The target is bis(5'-nucleosyl)-tetraphosphatase [asymmetrical] from the DPANN group.

Target sequence: MIHEKSCGIVVYRAAGEQRLYLLLHYEEGHWDFTKGHVEKNESESQTALREAQEETGLEDLELRSNFHEHLEYKYVRNNQKCHKDVFFFIGKTKTENIQLSDEHIGYLWLPYAKARERLTFENAKEILDKADQFLSNKRK

Starting binder sequence: QKEKITAEELIEELKKISNPGRRHYILLLAYKEGRLTKEQAEEVLKKIFGEEEEFEDLFNSPH

In silico complex, binder last:
């Protein structure tokens, strides 16, 4: 069994009184957050920030402390079973314009309810729920 | 309104696609659109992705 580890960011920005989340449209057809594989000698936060910059062009992301969520799942690739761990941070940007990589065919800034509806996978929706709850709490 | 599809038909279509994430997305969409029963989706999932795949895995990100 092959083990893989990725890190990603639930990216948001303020638009007046609204909070808007960044969703990326992947070439495969689905909508998801920015994320990518950990490289040698990287921390999880270094990975998350590097992948976000590569995929979105964002250079002003500020990661929120005390949010660190985990997804775990399995899939098959080349007749080999893979186990994948993905860790998510939350990051704030002031930048609206996104510079997509070749792996993505579009993006949207959406409020929580519409972002939740747009996300393709249930486990990504669960991460969004936790992120929105975190950002809505004054102390926590 | 969406035409039904058999598990065999979808398996043959998915075999023409090399990207596992695209295979996964197409299967999920076909099920959510009502073109397959749960049993048919399970058959496709196991044939394309492996015998230990469970129906619930269909709804989780493959990335």
């Amino acid at each position: 069994m092959i083990h893989e580890k990725s890190c990603g960011i639930v990216v948001y920005r303020a638009a007046g009184e609204q909070r808007l989340y960044l969703l990326l449209h992947y070439e495969e057809g689905h909508w998801d957050f920015t994320k990518g594989h950990v490289e040698k000698n990287e921390s999880e936060s270094q990975t998350a920030l590097r992948e976000a910059q590569e995929e979105t062009g964002l250079e002003d992301l500020e990661l929120r402390s005390n949010f660190h969520e985990h997804l775990e799942y399995k899939y098959v690739r080349n007749n080999q079973k893979c186990h994948k761990d993905v860790f998510f941070f939350i990051g704030k940007t002031k930048t609206e314009n996104i510079q997509l990589s070749d792996e993505h065919i579009g993006y949207l800034w959406l409020p929580y309810a519409k972002a939740r509806e747009r996300l393709t996978f249930e486990n990504a929706k669960e991460i969004l729920d936790k992120a929105d709850q975190f950002l809505s709490n004054k102390r926590k | 309104q969406k035409e039904k599809i058999t598990a065999e038909e979808l398996i043959e279509e998915l075999k023409k696609i090399s990207n596992p994430g695209r295979r996964h997305y197409i299967l999920l969409l076909a099920y959510k659109e009502g073109r397959l029963t749960k049993e048919q989706a399970e058959e496709v999932l196991k044939k394309i992705f492996g015998e230990e795949e469970e129906f619930e895995d269909l709804f989780n990100s493959p990335h």

All structures here are computed models, and every binding outcome is a prediction drawn from them, not a measurement.

## Mutant 1: Glu52→Met

The starting binder is our first template, the design that each mutant is built from and compared with. Its loop residue Glu52 forms a salt bridge with target Lys81. With Glu52→Met, predicted association seems to hold. Methionine finds no steady partner, so the bridge appears dispensable here. The template stays.

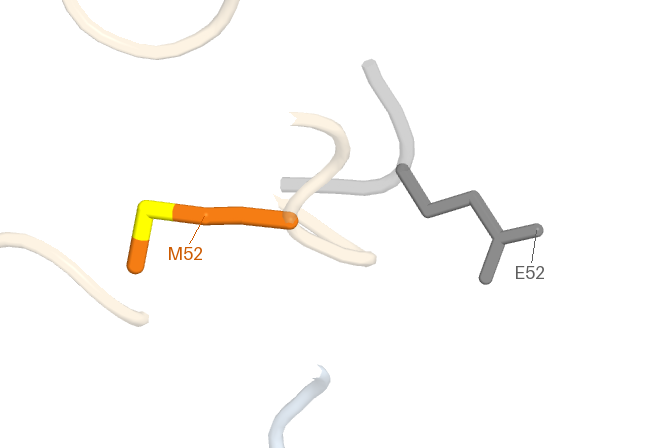
Glu52→Met, with the old binder laid onto the new pose and no target residue in range; close-ups show old side chains in gray, new ones in orange and target residues in blue. These views use one predicted model apiece and draw its polar contacts as dashes; the text counts only contacts that most of the models share.

## Mutant 2: Leu28→Val

Leu28, in binder helix 2, rests against target Phe121. With valine in place, predicted binding falls. The mutant has no reliable docked position. Valine is shorter and branches at its β-carbon, which may suit both the helix and the contact less well.

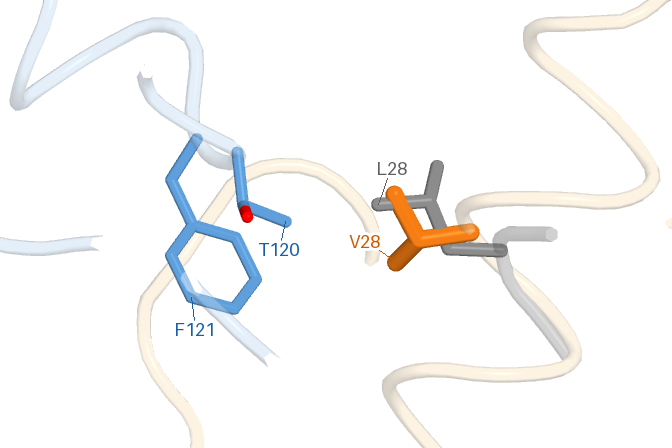
Leu28→Val, with target Thr120 and Phe121.

## Mutant 3: Pro62→Glu

Pro62, in the binder's C-terminal tail, also lies against target Phe121. The predicted change for Pro62→Glu is a large decrease in binding. The model cannot place this mutant with confidence. A flexible, charged side chain is probably a poor replacement for a rigid, nonpolar ring beside an aromatic surface.

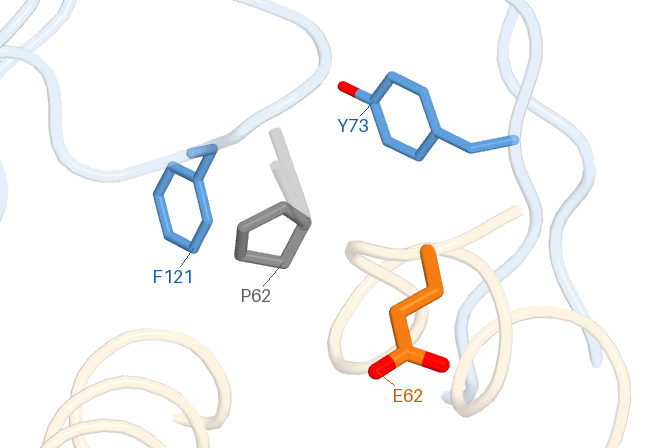
Pro62→Glu laid onto the template's pose, with target Tyr73 and Phe121.

## Mutant 4: Phe49→Tyr

Phe49, in binder helix 3, only grazes target Val76. The tyrosine mutant is predicted to be neither stronger nor weaker, and the template stays. The contact remains marginal, so the hydroxyl seems to add little. Binder Glu52 loses its bridge to target Lys81, again without evident cost.

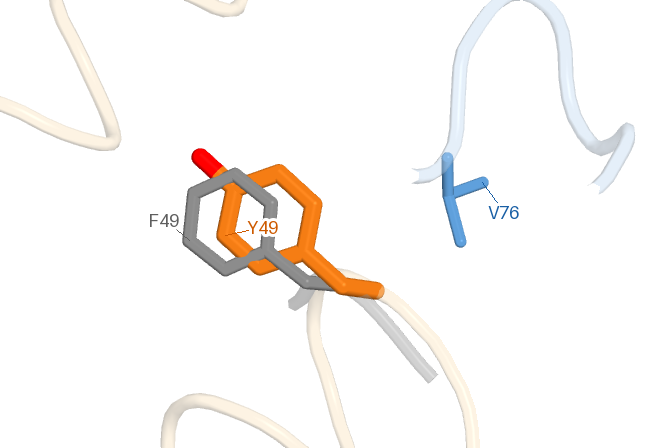
Phe49→Tyr, with target Val76.

## Mutant 5: Ser61→Pro

Ser61, in the binder's tail, touches target Phe121. The sequence containing Ser61→Pro is predicted to bind much more tightly and becomes the template.

Proline contacts both Tyr73 and Phe121 of the target. Its ring probably complements these aromatics while stiffening the tail. Other contacts rearrange: binder Tyr25 trades target Thr120 for Glu28, and binder Asp57 takes over the salt bridge to target Lys81 from Glu52, which keeps a backbone hydrogen bond there.

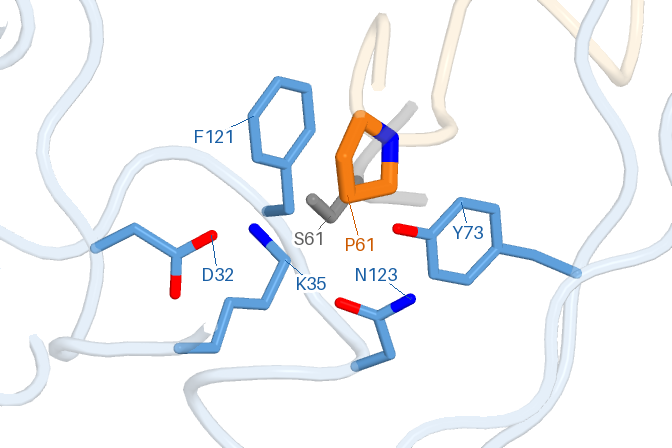
Ser61→Pro, with target Asp32, Lys35, Tyr73, Phe121 and Asn123.

## Mutant 6: Leu28→Ile

Binder Leu28 still sits against target Phe121. The predicted affinity of Leu28→Ile comes out far behind the Pro61 template. Isoleucine keeps that contact, while other contacts come and go without clearly explaining the drop. Valine and isoleucine are both β-branched, which suggests that shape matters here as well as hydrophobicity.

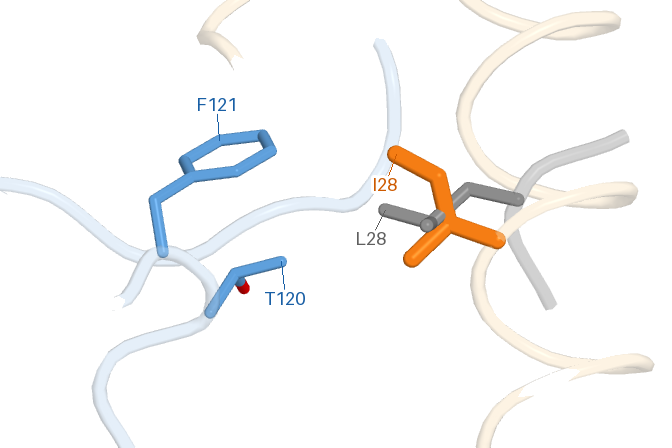
Leu28→Ile, with target Thr120 and Phe121.

## Mutant 7: Glu54→Leu

In the template, binder loop residue Glu54 forms a salt bridge with target Lys81. With Glu54→Leu, the modelled association seems to deteriorate. Leucine makes no lasting contact, and binder Glu52 loses its backbone hydrogen bond to the same lysine. The negative charge may help anchor this loop.

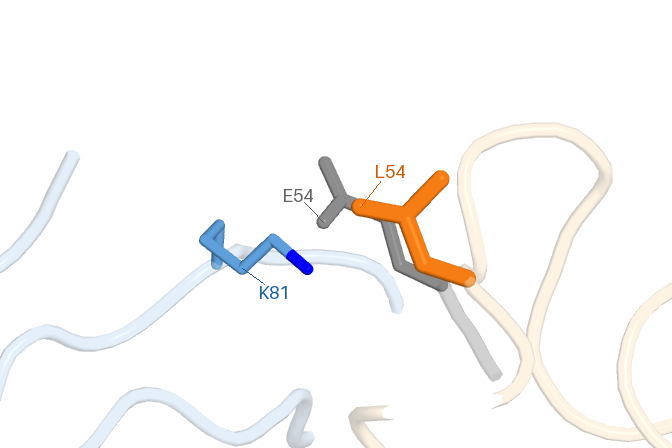
Glu54→Leu, with target Lys81.

## Mutant 8: Gly50→Gln

Gly50, in the loop after binder helix 3, just brushes target Asn79. With glutamine in place, predicted binding falls sharply. The new side chain has no steady partner, the binder shifts, and its Glu53 loses a hydrogen bond to the backbone of target Val76. The loop may need backbone angles that glycine adopts most easily.

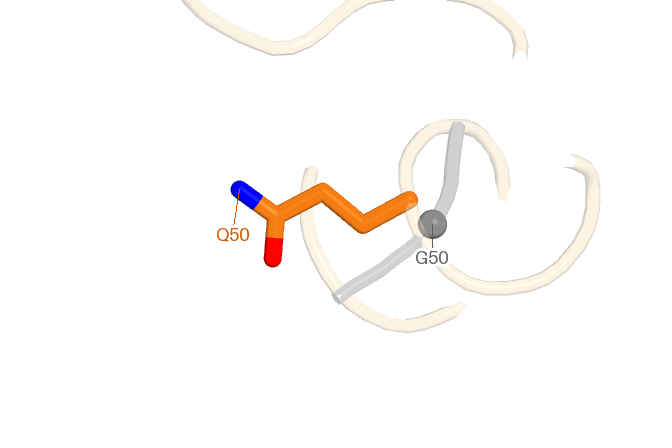
Gly50→Gln, with the old binder laid onto the new pose and no target residue in range.

## Mutant 9: Tyr25→Leu

Tyr25, in binder helix 2, lies across target Glu28, Gly29 and His30 and hydrogen-bonds to the Gly29 backbone. For Tyr25→Leu, the predicted change in binding is a large decrease. No dependable binding mode emerges. Leucine has neither the flat ring nor the hydroxyl, and either loss could be responsible.

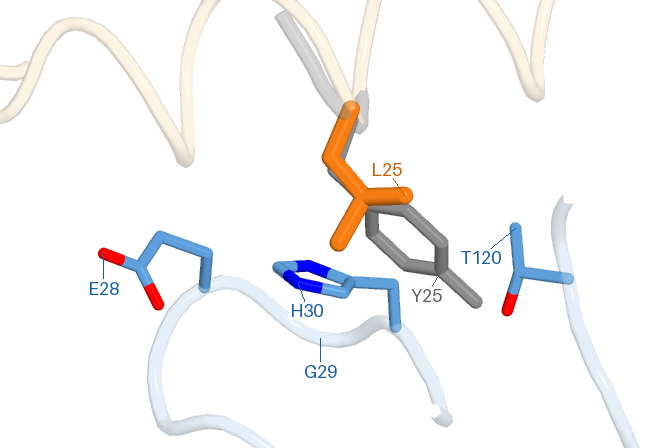
Tyr25→Leu laid onto the template's pose, with target Glu28, Gly29, His30 and Thr120.

## Mutant 10: His63→Trp

The binder's terminal His63 contacts target Tyr26 and His30, with backbone hydrogen bonds to target Tyr73 and Lys84. The tryptophan mutant is predicted to be the weaker binder. It keeps those bonds and the His30 contact but exchanges Tyr26 for Phe121. Binder Asp57 also loses its bridge to target Lys81, so the larger ring may unsettle the wider interface.

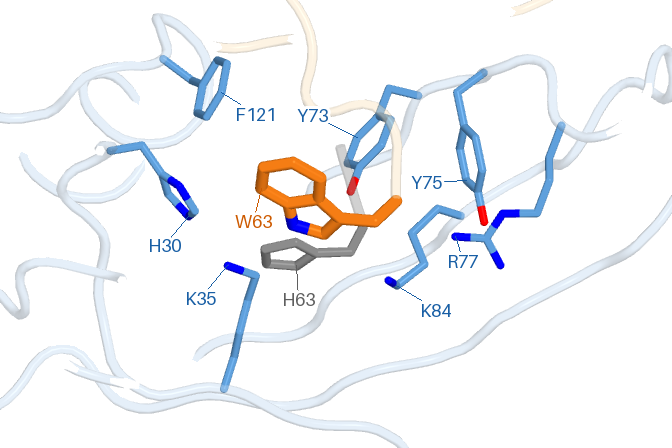
His63→Trp, with target His30, Lys35, Tyr73, Tyr75, Arg77, Lys84 and Phe121.

## Mutant 11: Asn19→Gln

Binder loop residue Asn19 makes glancing contact with target Glu27 and Glu28. The sequence containing Asn19→Gln is predicted to bind about as tightly, so the template stays. The longer glutamine packs against target Glu28 and hydrogen-bonds to it. Such a bond at the interface's edge may do little more than replace one with water.

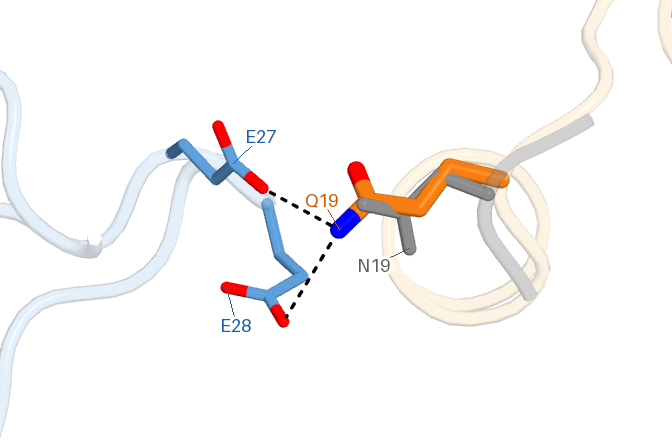
Asn19→Gln, with target Glu27 and Glu28.

## Mutant 12: Asp57→Ala

Asp57, in binder helix 4, pairs its charge with target Lys81. The predicted affinity of Asp57→Ala comes out behind. Alanine only skims target Lys74. Binder Asn60 also loses its hydrogen bond to that lysine's backbone, and binder His63 its packing with target His30. The aspartate probably supplies charge attraction and helps position the tail.

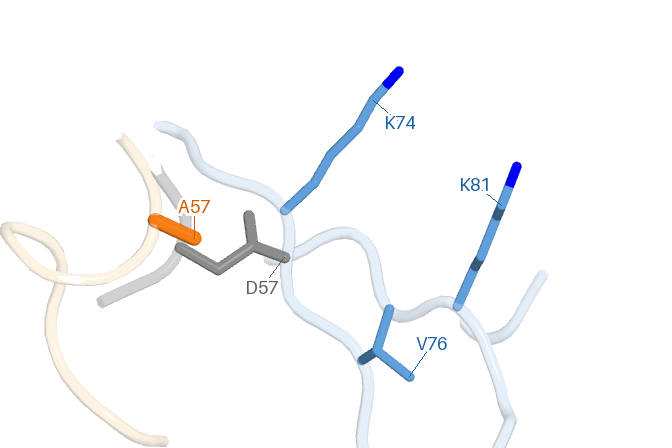
Asp57→Ala, with target Lys74, Val76 and Lys81.

## Mutant 13: Ser18→Lys

Binder loop residue Ser18 has no consistent contact with the target. With Ser18→Lys, predicted association seems to hold, and the template stays. Lysine finds no partner either and presumably faces solvent.

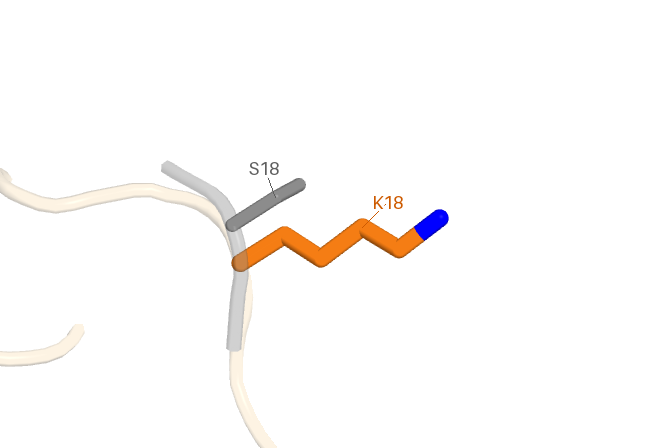
Ser18→Lys, with no target residue in range.

## Mutant 14: Leu45→Tyr

Leu45, in binder helix 3, makes no steady target contact. With tyrosine in place, predicted binding rises, and this mutant becomes the template, carrying both Tyr45 and Pro61.

Tyrosine itself only grazes target Val76, but binder Phe49 now packs against that valine. Binder Lys32 gains a hydrogen bond to the target Thr120 backbone, and binder Glu53 replaces Asp57 in bridging to target Lys81. The benefit is probably indirect, with the larger ring helping to seat its neighbors.

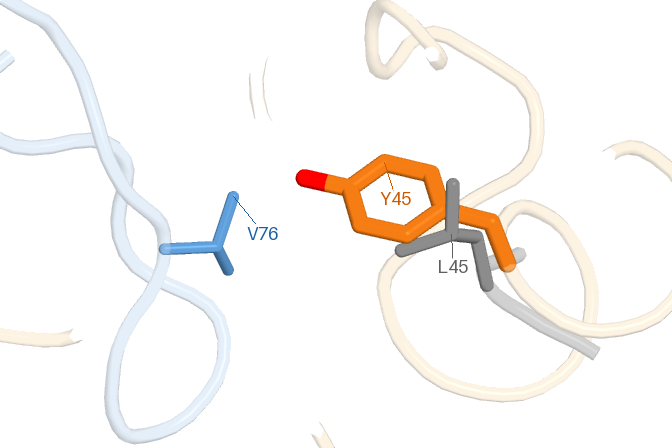
Leu45→Tyr, with target Val76.

## Mutant 15: Phe59→Leu

Phe59, in binder helix 4, lightly touches target Phe121. The predicted change for Phe59→Leu is a decrease in binding. Leucine makes the same faint contact and binder Asp57 regains its bridge to target Lys81, but binder Asn60 loses its bond to the target Lys74 backbone. The aromatic ring may help hold the tail in place.

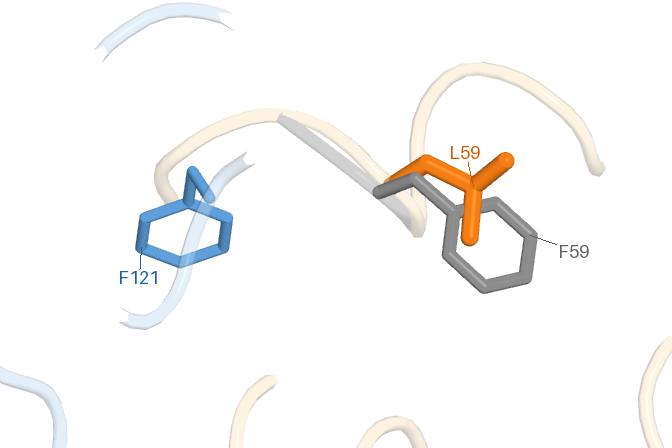
Phe59→Leu, with target Phe121.

## Mutant 16: Lys38→Arg

Lys38, in binder helix 3, has no regular partner on the target. The arginine mutant is predicted to be neither stronger nor weaker, so the template stays. Arginine keeps the charge and likewise makes no steady contact.

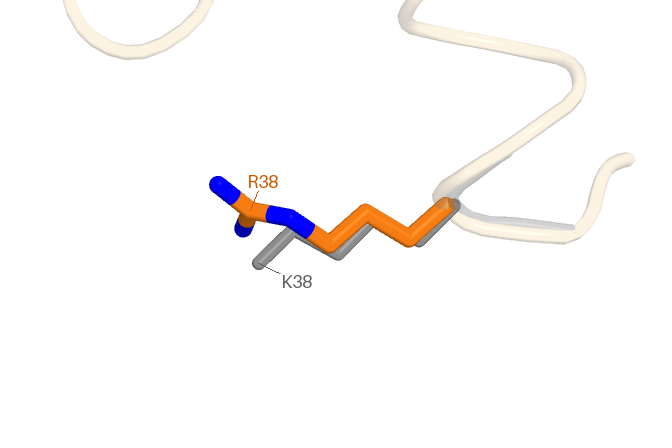
Lys38→Arg, with no target residue in range.

## Mutant 17: Glu52→Met

In the current template, binder Glu52 has no steady target contact. The sequence containing Glu52→Met is predicted to bind much more loosely. Methionine has no partner either, but binder Phe49 parts from target Val76, and binder Lys32 loses its bond to target Thr120. The contacts at position 52 do not explain this. The same substitution was neutral in the starting binder, so its effect appears to depend on the surrounding sequence.

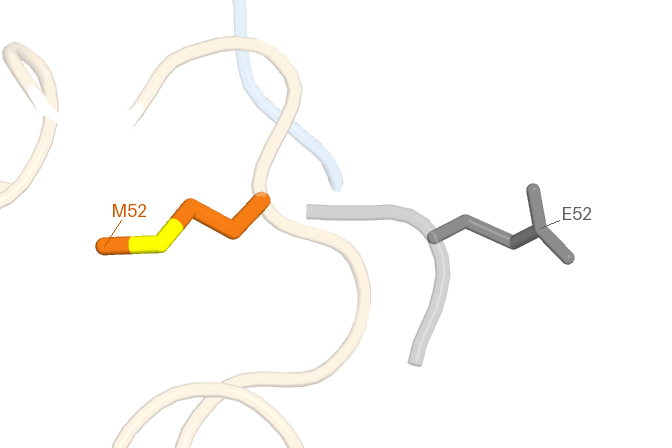
Glu52→Met, with the old binder laid onto the new pose and no target residue in range.

## The resulting design

The best design is mutant 14, which carries Ser61→Pro and Leu45→Tyr. It has a confidently modelled interface and is predicted to bind far better than the starting binder.

Final sequence: QKEKITAEELIEELKKISNPGRRHYILLLAYKEGRLTKEQAEEVYKKIFGEEEEFEDLFNPPH

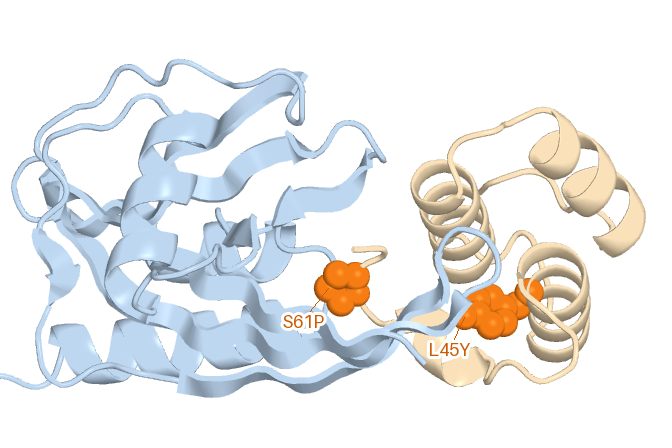
The final complex, with the target pale blue, the binder pale orange and the side chains that differ from the start as orange spheres.

## What this target wants

The predictions favor compact rings in the binder's tail: Pro61 and Pro62 against the aromatic patch of target Tyr73, Phe121 and His30, and His63 beside target Tyr26 and His30. In binder helix 2, they favor Tyr25 across target residues 28 to 30 and Leu28 against target Phe121.

Near target Val76 and Lys81, they favor the binder's aromatic Tyr45 beside Phe49, a glycine at 50, and an acidic stretch that keeps Glu52, Glu54 and Asp57, with Glu53 making the final salt bridge. Binder Phe59 is also worth keeping despite its faint contact, whereas positions 18, 19 and 38 tolerate the polar substitutions tried.

In the binder, the predictions argue against β-branched residues at 28, leucine at 25 or 59, glutamine at 50, glutamate at 62, tryptophan at 63, and nonpolar replacements in the acidic stretch once Pro61 is present.